The target is a helix-hairpin-helix DNA-binding motif class 1 domain-containing protein from Blautia, possibly one domain of it: MTDEIPSVTPEPQEIFVDVCGAVNQPGVYEMDPDSRVFQAIEAAGGMTEEASGISVNQAQPLSDGQQVYVPTVQEAEEGSFVPAVPETTGTGESMGTEDGIVNLNTADAETLKTLSGIGDSKAQAILAYREEHGGFSSIEEIMQVPGIKESTFSMIKDKIAVK

The starting binder is a 120-residue nanobody: QLQLQESGPGLVKPSETLSLTCTVSGGSIYGFYSYWSWIRQPPGKGLEWIGHILGYGRTYYNPSLKNRVTISVDTSKNQFSLKLSSVTAADTAVYYCARERPYRGRIASRGQGTLVTVSS

The predicted pose of the binder on its target:
Amino acid sequence: MTDEIPSVTPEPQEIFVDVCGAVNQPGVYEMDPDSRVFQAIEAAGGMTEEASGISVNQAQPLSDGQQVYVPTVQEAEEGSFVPAVPETTGTGESMGTEDGIVNLNTADAETLKTLSGIGDSKAQAILAYREEHGGFSSIEEIMQVPGIKESTFSMIKDKIAVK
Amino acid sequence: QLQLQESGPGLVKPSETLSLTCTVSGGSIYGFYSYWSWIRQPPGKGLEWIGHILGYGRTYYNPSLKNRVTISVDTSKNQFSLKLSSVTAADTAVYYCARERPYRGRIASRGQGTLVTVSS
């Protein structure tokens, strides 16, 4: 226990987060900009007894304007739930593109085809490699994909990431 | 801008219950992810955290006071309150209400403080 109370510190912008679904008090909450999903759920009074906590990545950082949806166990079991997949807000896409950078581990074929030298055939080859090997460990690993060699890698290396 | 203001009697007799209210203006208590805290400073001593409530009724108290302390929220008046039972002269202090950031210990907003004297 400390016996000091710090002076009020000027605070930068707080973020607004909409918490809904199987939480005790759904609503919009003002949060610190470095807050995480578990804190948003706590602000909303915690999960209900019906909540499927396993369906929610509670460690995920929050973004301004984000919706946190907590499904019930029933919703998760029925497969009718489309989770509020943690997304980058702002200008980024949720399909593995952020700031014009294509994530090799999450991008779909259409997103992969935006890369120079990557057409339908190479995009499918990237997806097949990802499935077979459980993802990419580095951007250089893309050269193990049939049809992608150093010349192609040199064109795209600044546009890809393995997050 | 949130504003916090303490109110309540400045004089309490020994063995009675100290009761203070903090009125919050500029925003709803439940609309902020915050600890709503009571803190005190006895004369000539450092600050002592009394306890806090996290929005929807979860309370946490200083273990040295926990069996005498109750903190509650009245959402219709946008207030949170302190009751400290069985007071003695050792409970004479300036009492502050505050909005704290959870898990960081930082005060985001604080009242001006109110002196409560425990005396016959």
């Amino acid at each position: 226990m400390t016996d000091e109370i710090p002076s009020v510190t000027p605070e930068p912008q707080e973020i607004f987060v909409d918490v809904c679904g199987a939480v005790n008090q759904p609503g919009v909450y003002e949060m610190d900009p470095d807050s995480r999903v578990f804190q948003a759920i706590e602000a909303a009074g915690g999960m209900t007894e019906e909540a499927s906590g396993i369906s929610v990545n509670q460690a995920q950082p929050l973004s301004d304007g984000q919706q946190v949806y907590v499904p019930t166990v029933q919703e998760a079991e029925e497969g009718s739930f489309v989770p509020a997949v943690p997304e980058t807000t702002g200008t980024g896409e949720s399909m593995g593109t952020e700031d014009g950078i294509v994530n090799l581990n999450t991008a779909d074929a259409e997103t992969l085809k935006t890369l120079s030298g990557i057409g339908d055939s190479k995009a499918q080859a990237i997806l097949a490699y990802r499935e077979e090997h459980g993802g990419f460990s580095s951007i250089e690993e893309i050269m193990q994909v049939p049809g992608i060699k150093e010349s192609t890698f040199s064109m795209i290396k600044d546009k890809i990431a393995v997050k | 801008q949130l504003q916090l203001q303490e109110s309540g009697p400045g004089l309490v007799k020994p063995s009675e219950t100290l009761s203070l209210t903090c009125t919050v203006s500029g925003g709803s208590i439940y609309g902020f992810y915050s600890y709503w805290s009571w803190i005190r400073q006895p004369p000539g001593k450092g600050l002592e955290w009394i306890g806090h409530i996290l929005g929807y009724g979860r309370t946490y108290y200083n273990p040295s006071l926990k069996n005498r302390v109750t903190i509650s929220v009245d959402t219709s008046k946008n207030q949170f309150s302190l009751k400290l039972s069985s007071v003695t002269a050792a409970d004479t202090a300036v009492y502050y209400c505050a909005r704290e950031r959870p898990y960081r210990g930082r005060i985001a907003s604080r009242g001006q403080g109110t002196l409560v004297t425990v005396s016959s």

The site of interest combines a target strand (Val28 to Met31), helical residues Phe38, Gln39, Glu42 and Ala43, and loop residues including Gln25, Asp32, Asp34 and Gly45. Numbering is sequential along each chain and follows no antibody scheme. All structures and outcomes here are computational: a prediction of the interface, not a laboratory measurement, decides each verdict. Each step modifies the current lead, meaning the best design so far. At first this is the starting nanobody, which cannot be placed reliably on the target.

Step 1, p.Tyr103Trp in the binder's CDR3 loop, is predicted to be harmful. The substitution enlarges an aromatic side chain, but neither version has a dependable binding mode, so contacts cannot explain the result.

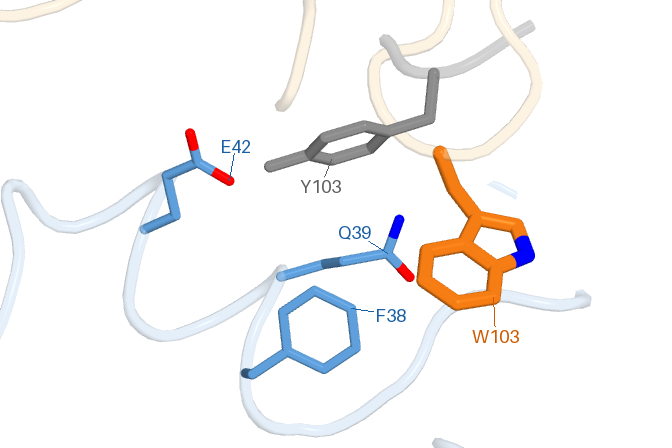
Binder p.Tyr103Trp with target Phe38, Gln39 and Glu42; close-ups show the old side chain in gray, the new one in orange and target residues in blue. Throughout, dashed lines are the polar contacts of just the one model drawn; the description keeps to bonds found in a majority of the models.

In step 2, p.Ala108Glu in CDR3 underperforms in silico. A methyl group gives way to a longer, acidic side chain, and the complex remains too uncertain to interpret.

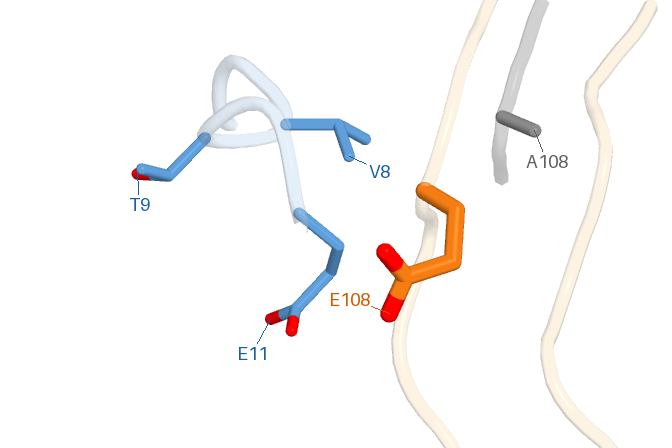
Binder p.Ala108Glu with target Val8, Thr9 and Glu11.

With p.Arg101Tyr in step 3, predicted affinity decreases. CDR3 loses a positive charge, which might matter at an acidic site, although no trustworthy pose supports that reading.

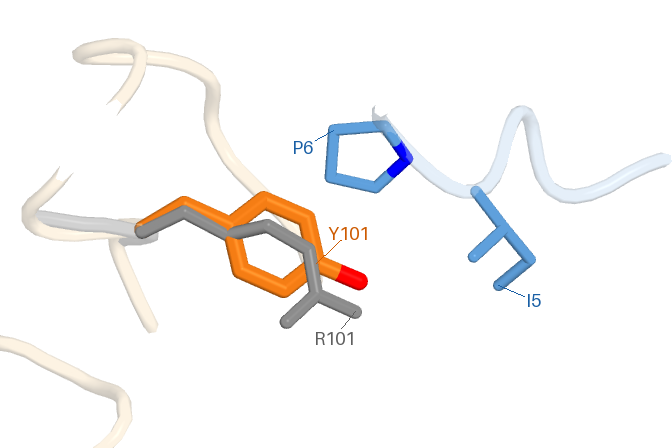
Binder p.Arg101Tyr with target Ile5 and Pro6, the old binder overlaid on the new pose.

Step 4 introduces p.Arg99Glu, also in CDR3, and the variant is predicted to bind worse. Reversing the charge could repel the target's carboxylates, but placement is again unresolved. The starting nanobody remains the current lead.

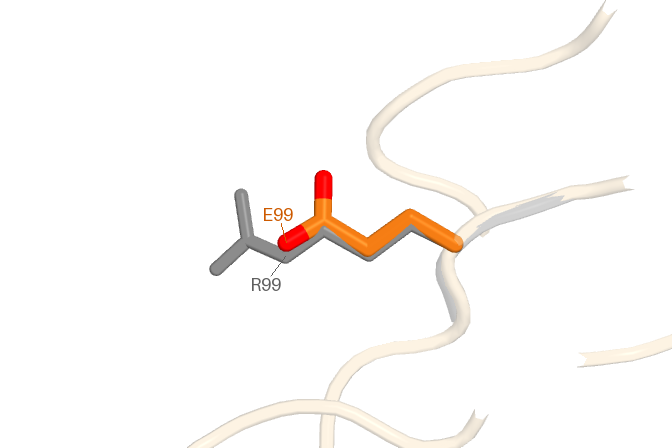
Binder p.Arg99Glu, the old binder overlaid on the new pose, with no target residue near enough to draw.

Step 5, p.Tyr56His in CDR2, is predicted to be helpful. The nanobody now adopts a credible pose, in which its His56 hydrogen-bonds to the backbone of target Glu42 and rests against target Gly45. A compact imidazole may approach this stretch of main chain more easily than a phenol, although the tyrosine has no reliable contacts for comparison. The substitution is carried forward.

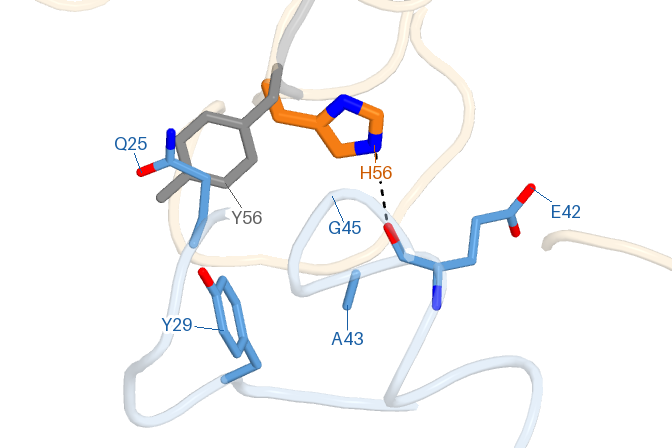
Binder p.Tyr56His with target Gln25, Tyr29, Glu42, Ala43 and Gly45.

Step 6 applies p.Tyr103Trp to this new lead, and predicted affinity decreases. Like the tyrosine, the tryptophan lies against target Phe38 and Gln39, and it adds a hydrogen bond to target Glu42. However, the binder shifts, and its Arg104 loses packing against target Asp34. Accommodating the larger ring may cost more than the new bond returns.

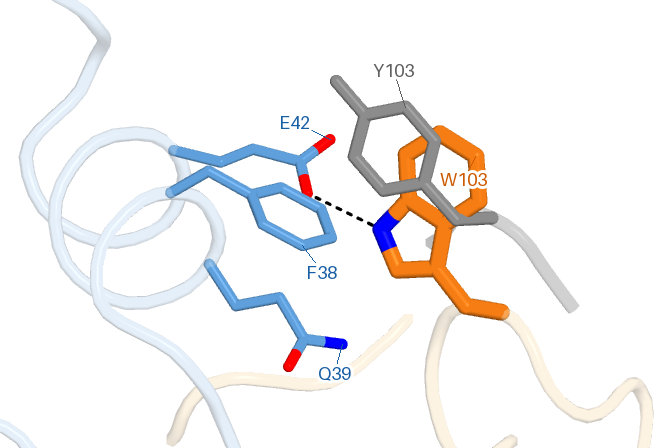
Binder p.Tyr103Trp with target Phe38, Gln39 and Glu42.

In step 7, p.Tyr35Asn in CDR1 is predicted to be very harmful. Binder Tyr35 donates a hydrogen bond to target Glu42, whereas the variant no longer docks convincingly. Asparagine is also a donor, but is probably too short to span the same gap.

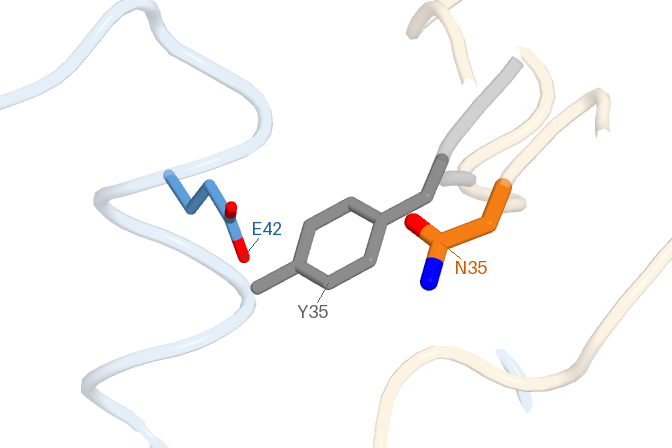
Binder p.Tyr35Asn with target Glu42.

The variant of step 8, p.Tyr103Arg, is predicted to bind far worse. The ring that covered target Phe38 and Gln39 is gone, and the whole pose becomes uncertain. This patch appears to prefer an aromatic face to a flexible cation, despite the acidic residues nearby.

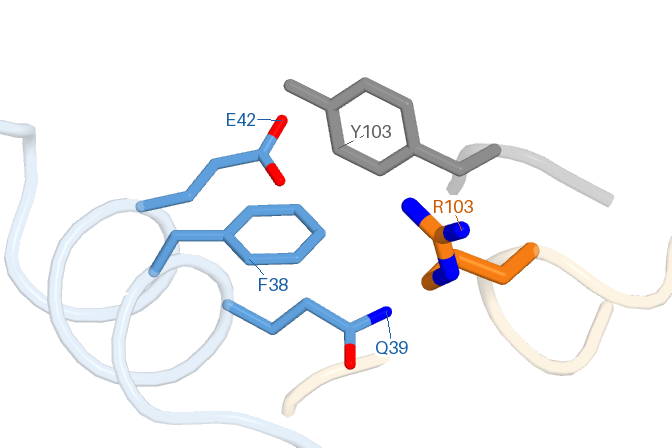
Binder p.Tyr103Arg with target Phe38, Gln39 and Glu42.

Step 9, p.Tyr33His in CDR1, underperforms in silico. Both residues form a main-chain hydrogen bond with target Glu30, nestle among target Met31, Gln39, Glu42 and Ala43, and hydrogen-bond to Glu42. Histidine adds a bond to the Gln39 backbone, while binder Arg104 loses its packing against target Asp34. That loss, or poorer filling by the smaller ring, may outweigh the extra bond. The current lead still carries only p.Tyr56His.

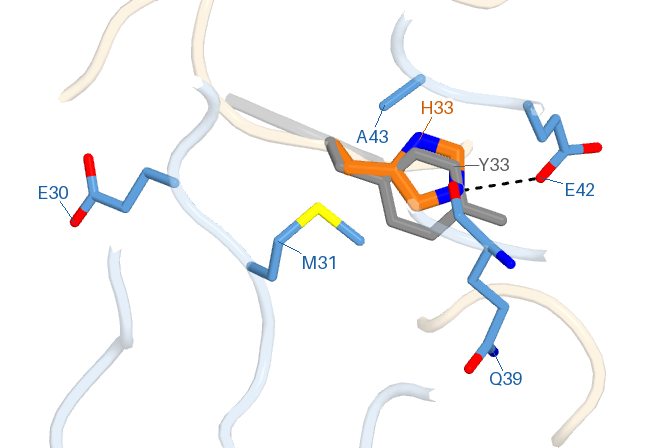
Binder p.Tyr33His with target Glu30, Met31, Gln39, Glu42 and Ala43.

With p.Gly31Thr in step 10, predicted affinity increases. This CDR1 position makes the same backbone-to-backbone hydrogen bond with target Glu30 before and after, so its contacts do not explain the gain. Threonine permits fewer conformations than glycine and may steady the loop against the target strand. Thr31 joins His56 in the current lead.

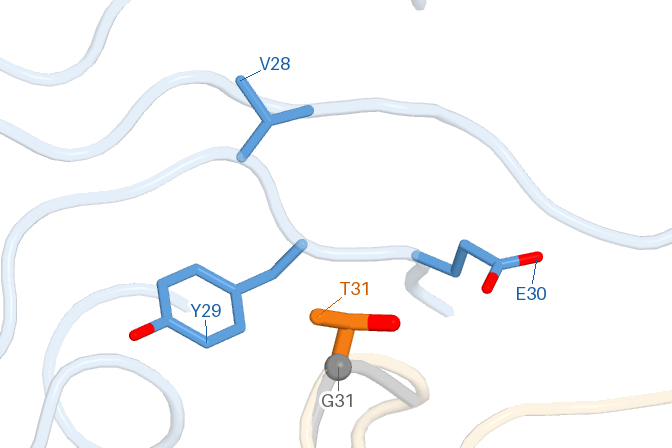
Binder p.Gly31Thr with target Val28, Tyr29 and Glu30.

Step 11 introduces p.Arg99His, and predicted affinity decreases sharply. Binder Arg99 forms a salt bridge with target Asp32, but with histidine no reliable complex emerges. Histidine is shorter and mostly neutral, which suggests that reach and positive charge both matter here. The result with glutamate in step 4 is consistent with this.

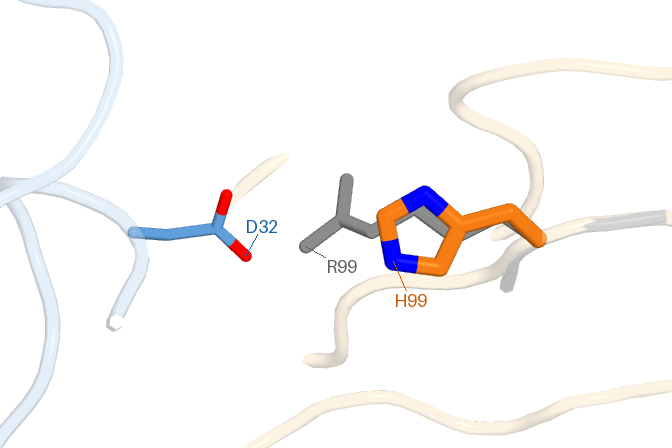
Binder p.Arg99His with target Asp32, the variant overlaid on the earlier design's pose.

In step 12, p.Leu54Tyr in CDR2 underperforms by a wide margin in silico. Binder Leu54 sits against target Glu42, and the variant cannot be positioned with confidence. A long, rigid ring may crowd a glutamate that binder Tyr33 and Tyr35 already engage.

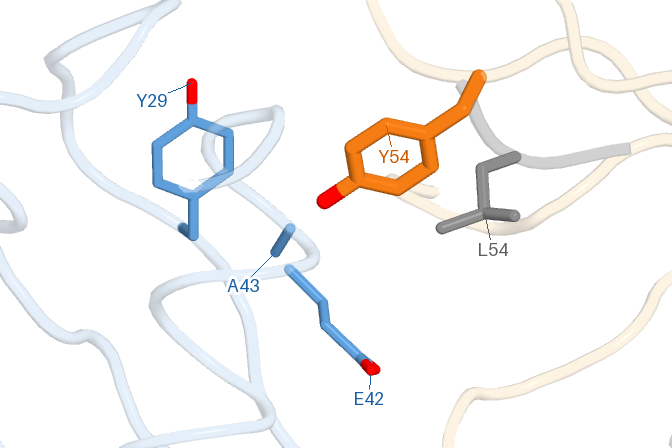
Binder p.Leu54Tyr with target Tyr29, Glu42 and Ala43.

Step 13 combines CDR1 and CDR2 changes in p.Phe32Ile/p.Leu54Asp, and the pair is predicted to be harmful. Binder Phe32 touches target Glu14 and Glu30, whereas isoleucine keeps only Glu30. Binder Asp54 replaces leucine's packing with a negative charge close to target Glu42. That glutamate also loses its packing with binder Tyr35 and its backbone bond to binder His56. Instead, His56 touches target Ala43 and bonds to its backbone, and binder Arg58 meets target Gly45. Charge repulsion is a plausible cause of the decline, but the two substitutions cannot be separated, and neither is kept.

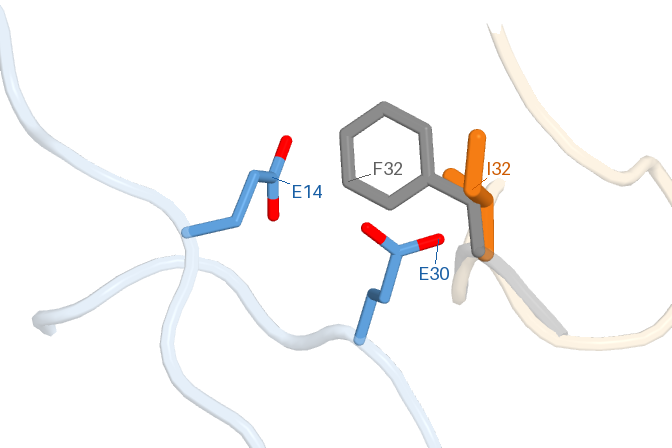
Binder p.Phe32Ile with target Glu14 and Glu30.

Step 14 combines CDR1 and CDR3 changes in p.Tyr30Leu/p.Tyr103Trp, and the pair outperforms the current lead in silico. Binder Tyr30 gives up a hydrogen bond to target Gln25, and leucine only grazes target Tyr29. In the lead, binder Tyr103 lies against target Phe38, Gln39 and Glu42 and hydrogen-bonds to Glu42; tryptophan retains all of this except the Glu42 packing. These contacts offer no clear reason for the gain. Tryptophan alone underperforms in steps 1 and 6, but those designs lack both Leu30 and Thr31, so neither new substitution can be credited separately. Both are carried forward.

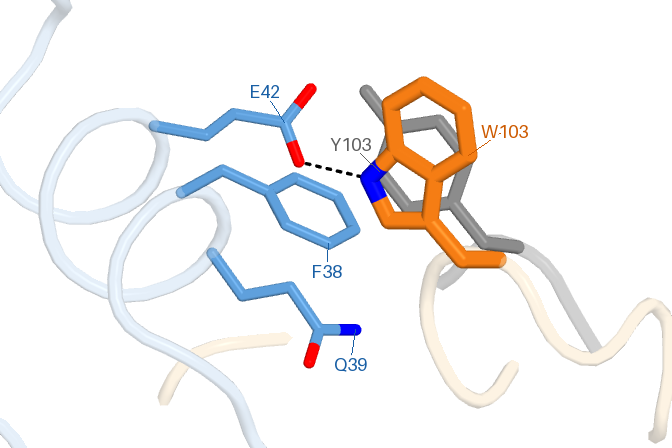
Binder p.Tyr103Trp with target Phe38, Gln39 and Glu42, the old binder overlaid on the new pose.

Step 15, p.Pro102Gln/p.Ile107Val in CDR3, is predicted to be very harmful. The backbone of binder Pro102 hydrogen-bonds to target Gln39, while glutamine finds no lasting partner. Position 107 makes no consistent target contact with either side chain. The binder moves: its Arg101 gains packing against target Asp32, but its Trp103 leaves target Phe38 and Gln39, and its Tyr35 stops packing against target Glu42. Proline may hold the loop in shape, although a contribution from the valine cannot be excluded. The pair is discarded.

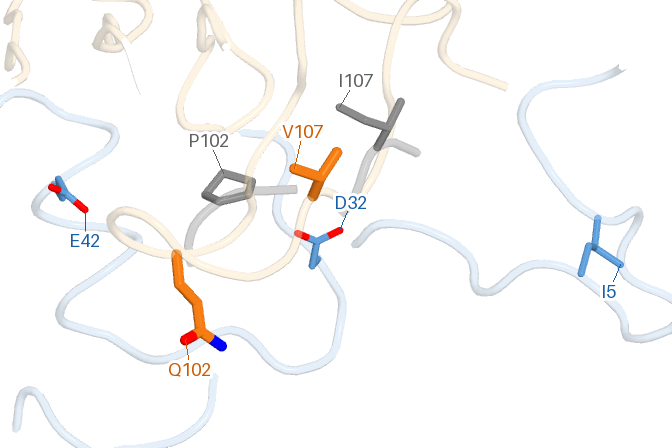
Binder p.Pro102Gln/p.Ile107Val with target Ile5, Asp32 and Glu42.

Step 16 applies p.Leu54Tyr to the current lead, and the variant is predicted to bind far worse. As in step 12, leucine's contact with target Glu42 gives way to an unresolved complex. The same result in two backgrounds strengthens the inference that tyrosine fits this space poorly.

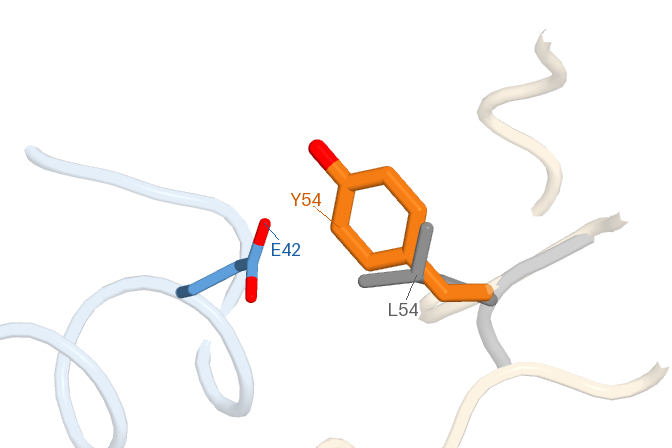
Binder p.Leu54Tyr with target Glu42, the variant overlaid on the earlier design's pose.

With p.Thr31Asn in step 17, predicted affinity decreases. The main-chain bond to target Glu30 persists, so contacts again leave the difference unexplained. Threonine is favored over both glycine and asparagine, perhaps because its branched side chain encourages an extended backbone suited to pairing with a strand. Thr31 stays.

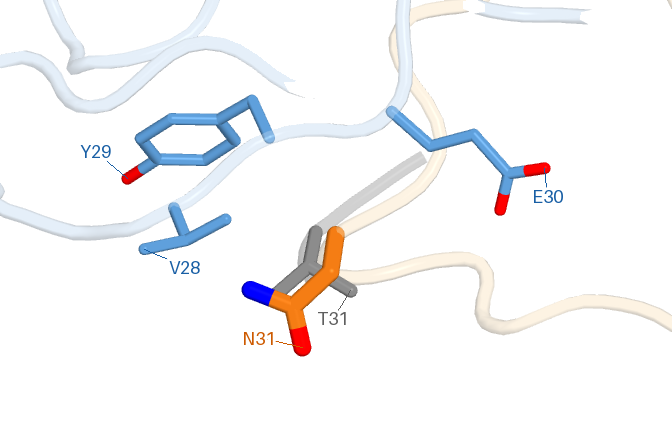
Binder p.Thr31Asn with target Val28, Tyr29 and Glu30.

The best design overall is that of step 14, carrying p.Tyr30Leu/p.Gly31Thr/p.Tyr56His/p.Tyr103Trp. It is predicted to bind far better than the starting nanobody, with moderate confidence in the modelled interface.

Its sequence is: QLQLQESGPGLVKPSETLSLTCTVSGGSILTFYSYWSWIRQPPGKGLEWIGHILGHGRTYYNPSLKNRVTISVDTSKNQFSLKLSSVTAADTAVYYCARERPWRGRIASRGQGTLVTVSS

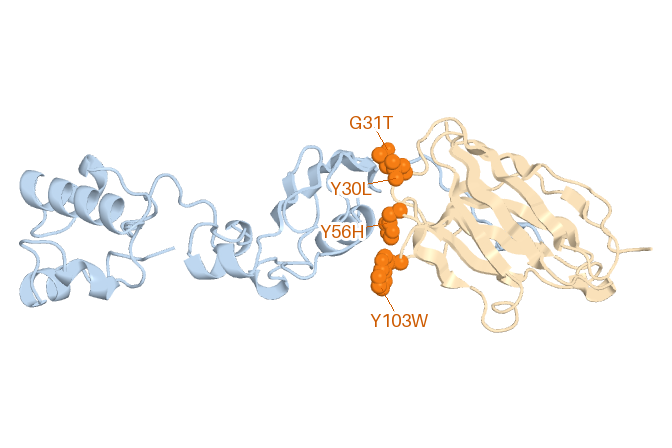
The whole final complex, with the target in pale blue, the binder in pale orange and side chains that differ from the start as orange spheres.

The predictions favor a binder that surrounds target Glu42. Binder Tyr33, Tyr35 and Trp103 offer it hydrogen bonds from aromatic side chains, Leu54 supplies aliphatic packing, and the small polar ring of His56 reaches its backbone. Along the target strand, binder Thr31 and Tyr33 pair with the Glu30 main chain, while binder Phe32 rests against the same residue. In CDR3, the favored arrangement keeps Pro102 bonded to target Gln39 and an aromatic ring at position 103 against target Phe38 and Gln39. Tryptophan there appears in an improved design only alongside Leu30 and Thr31. Long cationic side chains complement the target's acidic loop, with binder Arg99 and Arg101 forming salt bridges to Asp32, and binder Arg104 to Asp34.

The predictions disfavor removing the positive charge at binder position 99 or 101, shortening Tyr33 or Tyr35, and placing arginine at 103, tyrosine at 54, or glycine or asparagine at 31. An acid at 54 and the loss of Pro102 also look best avoided, although the evidence for each comes only from a paired substitution.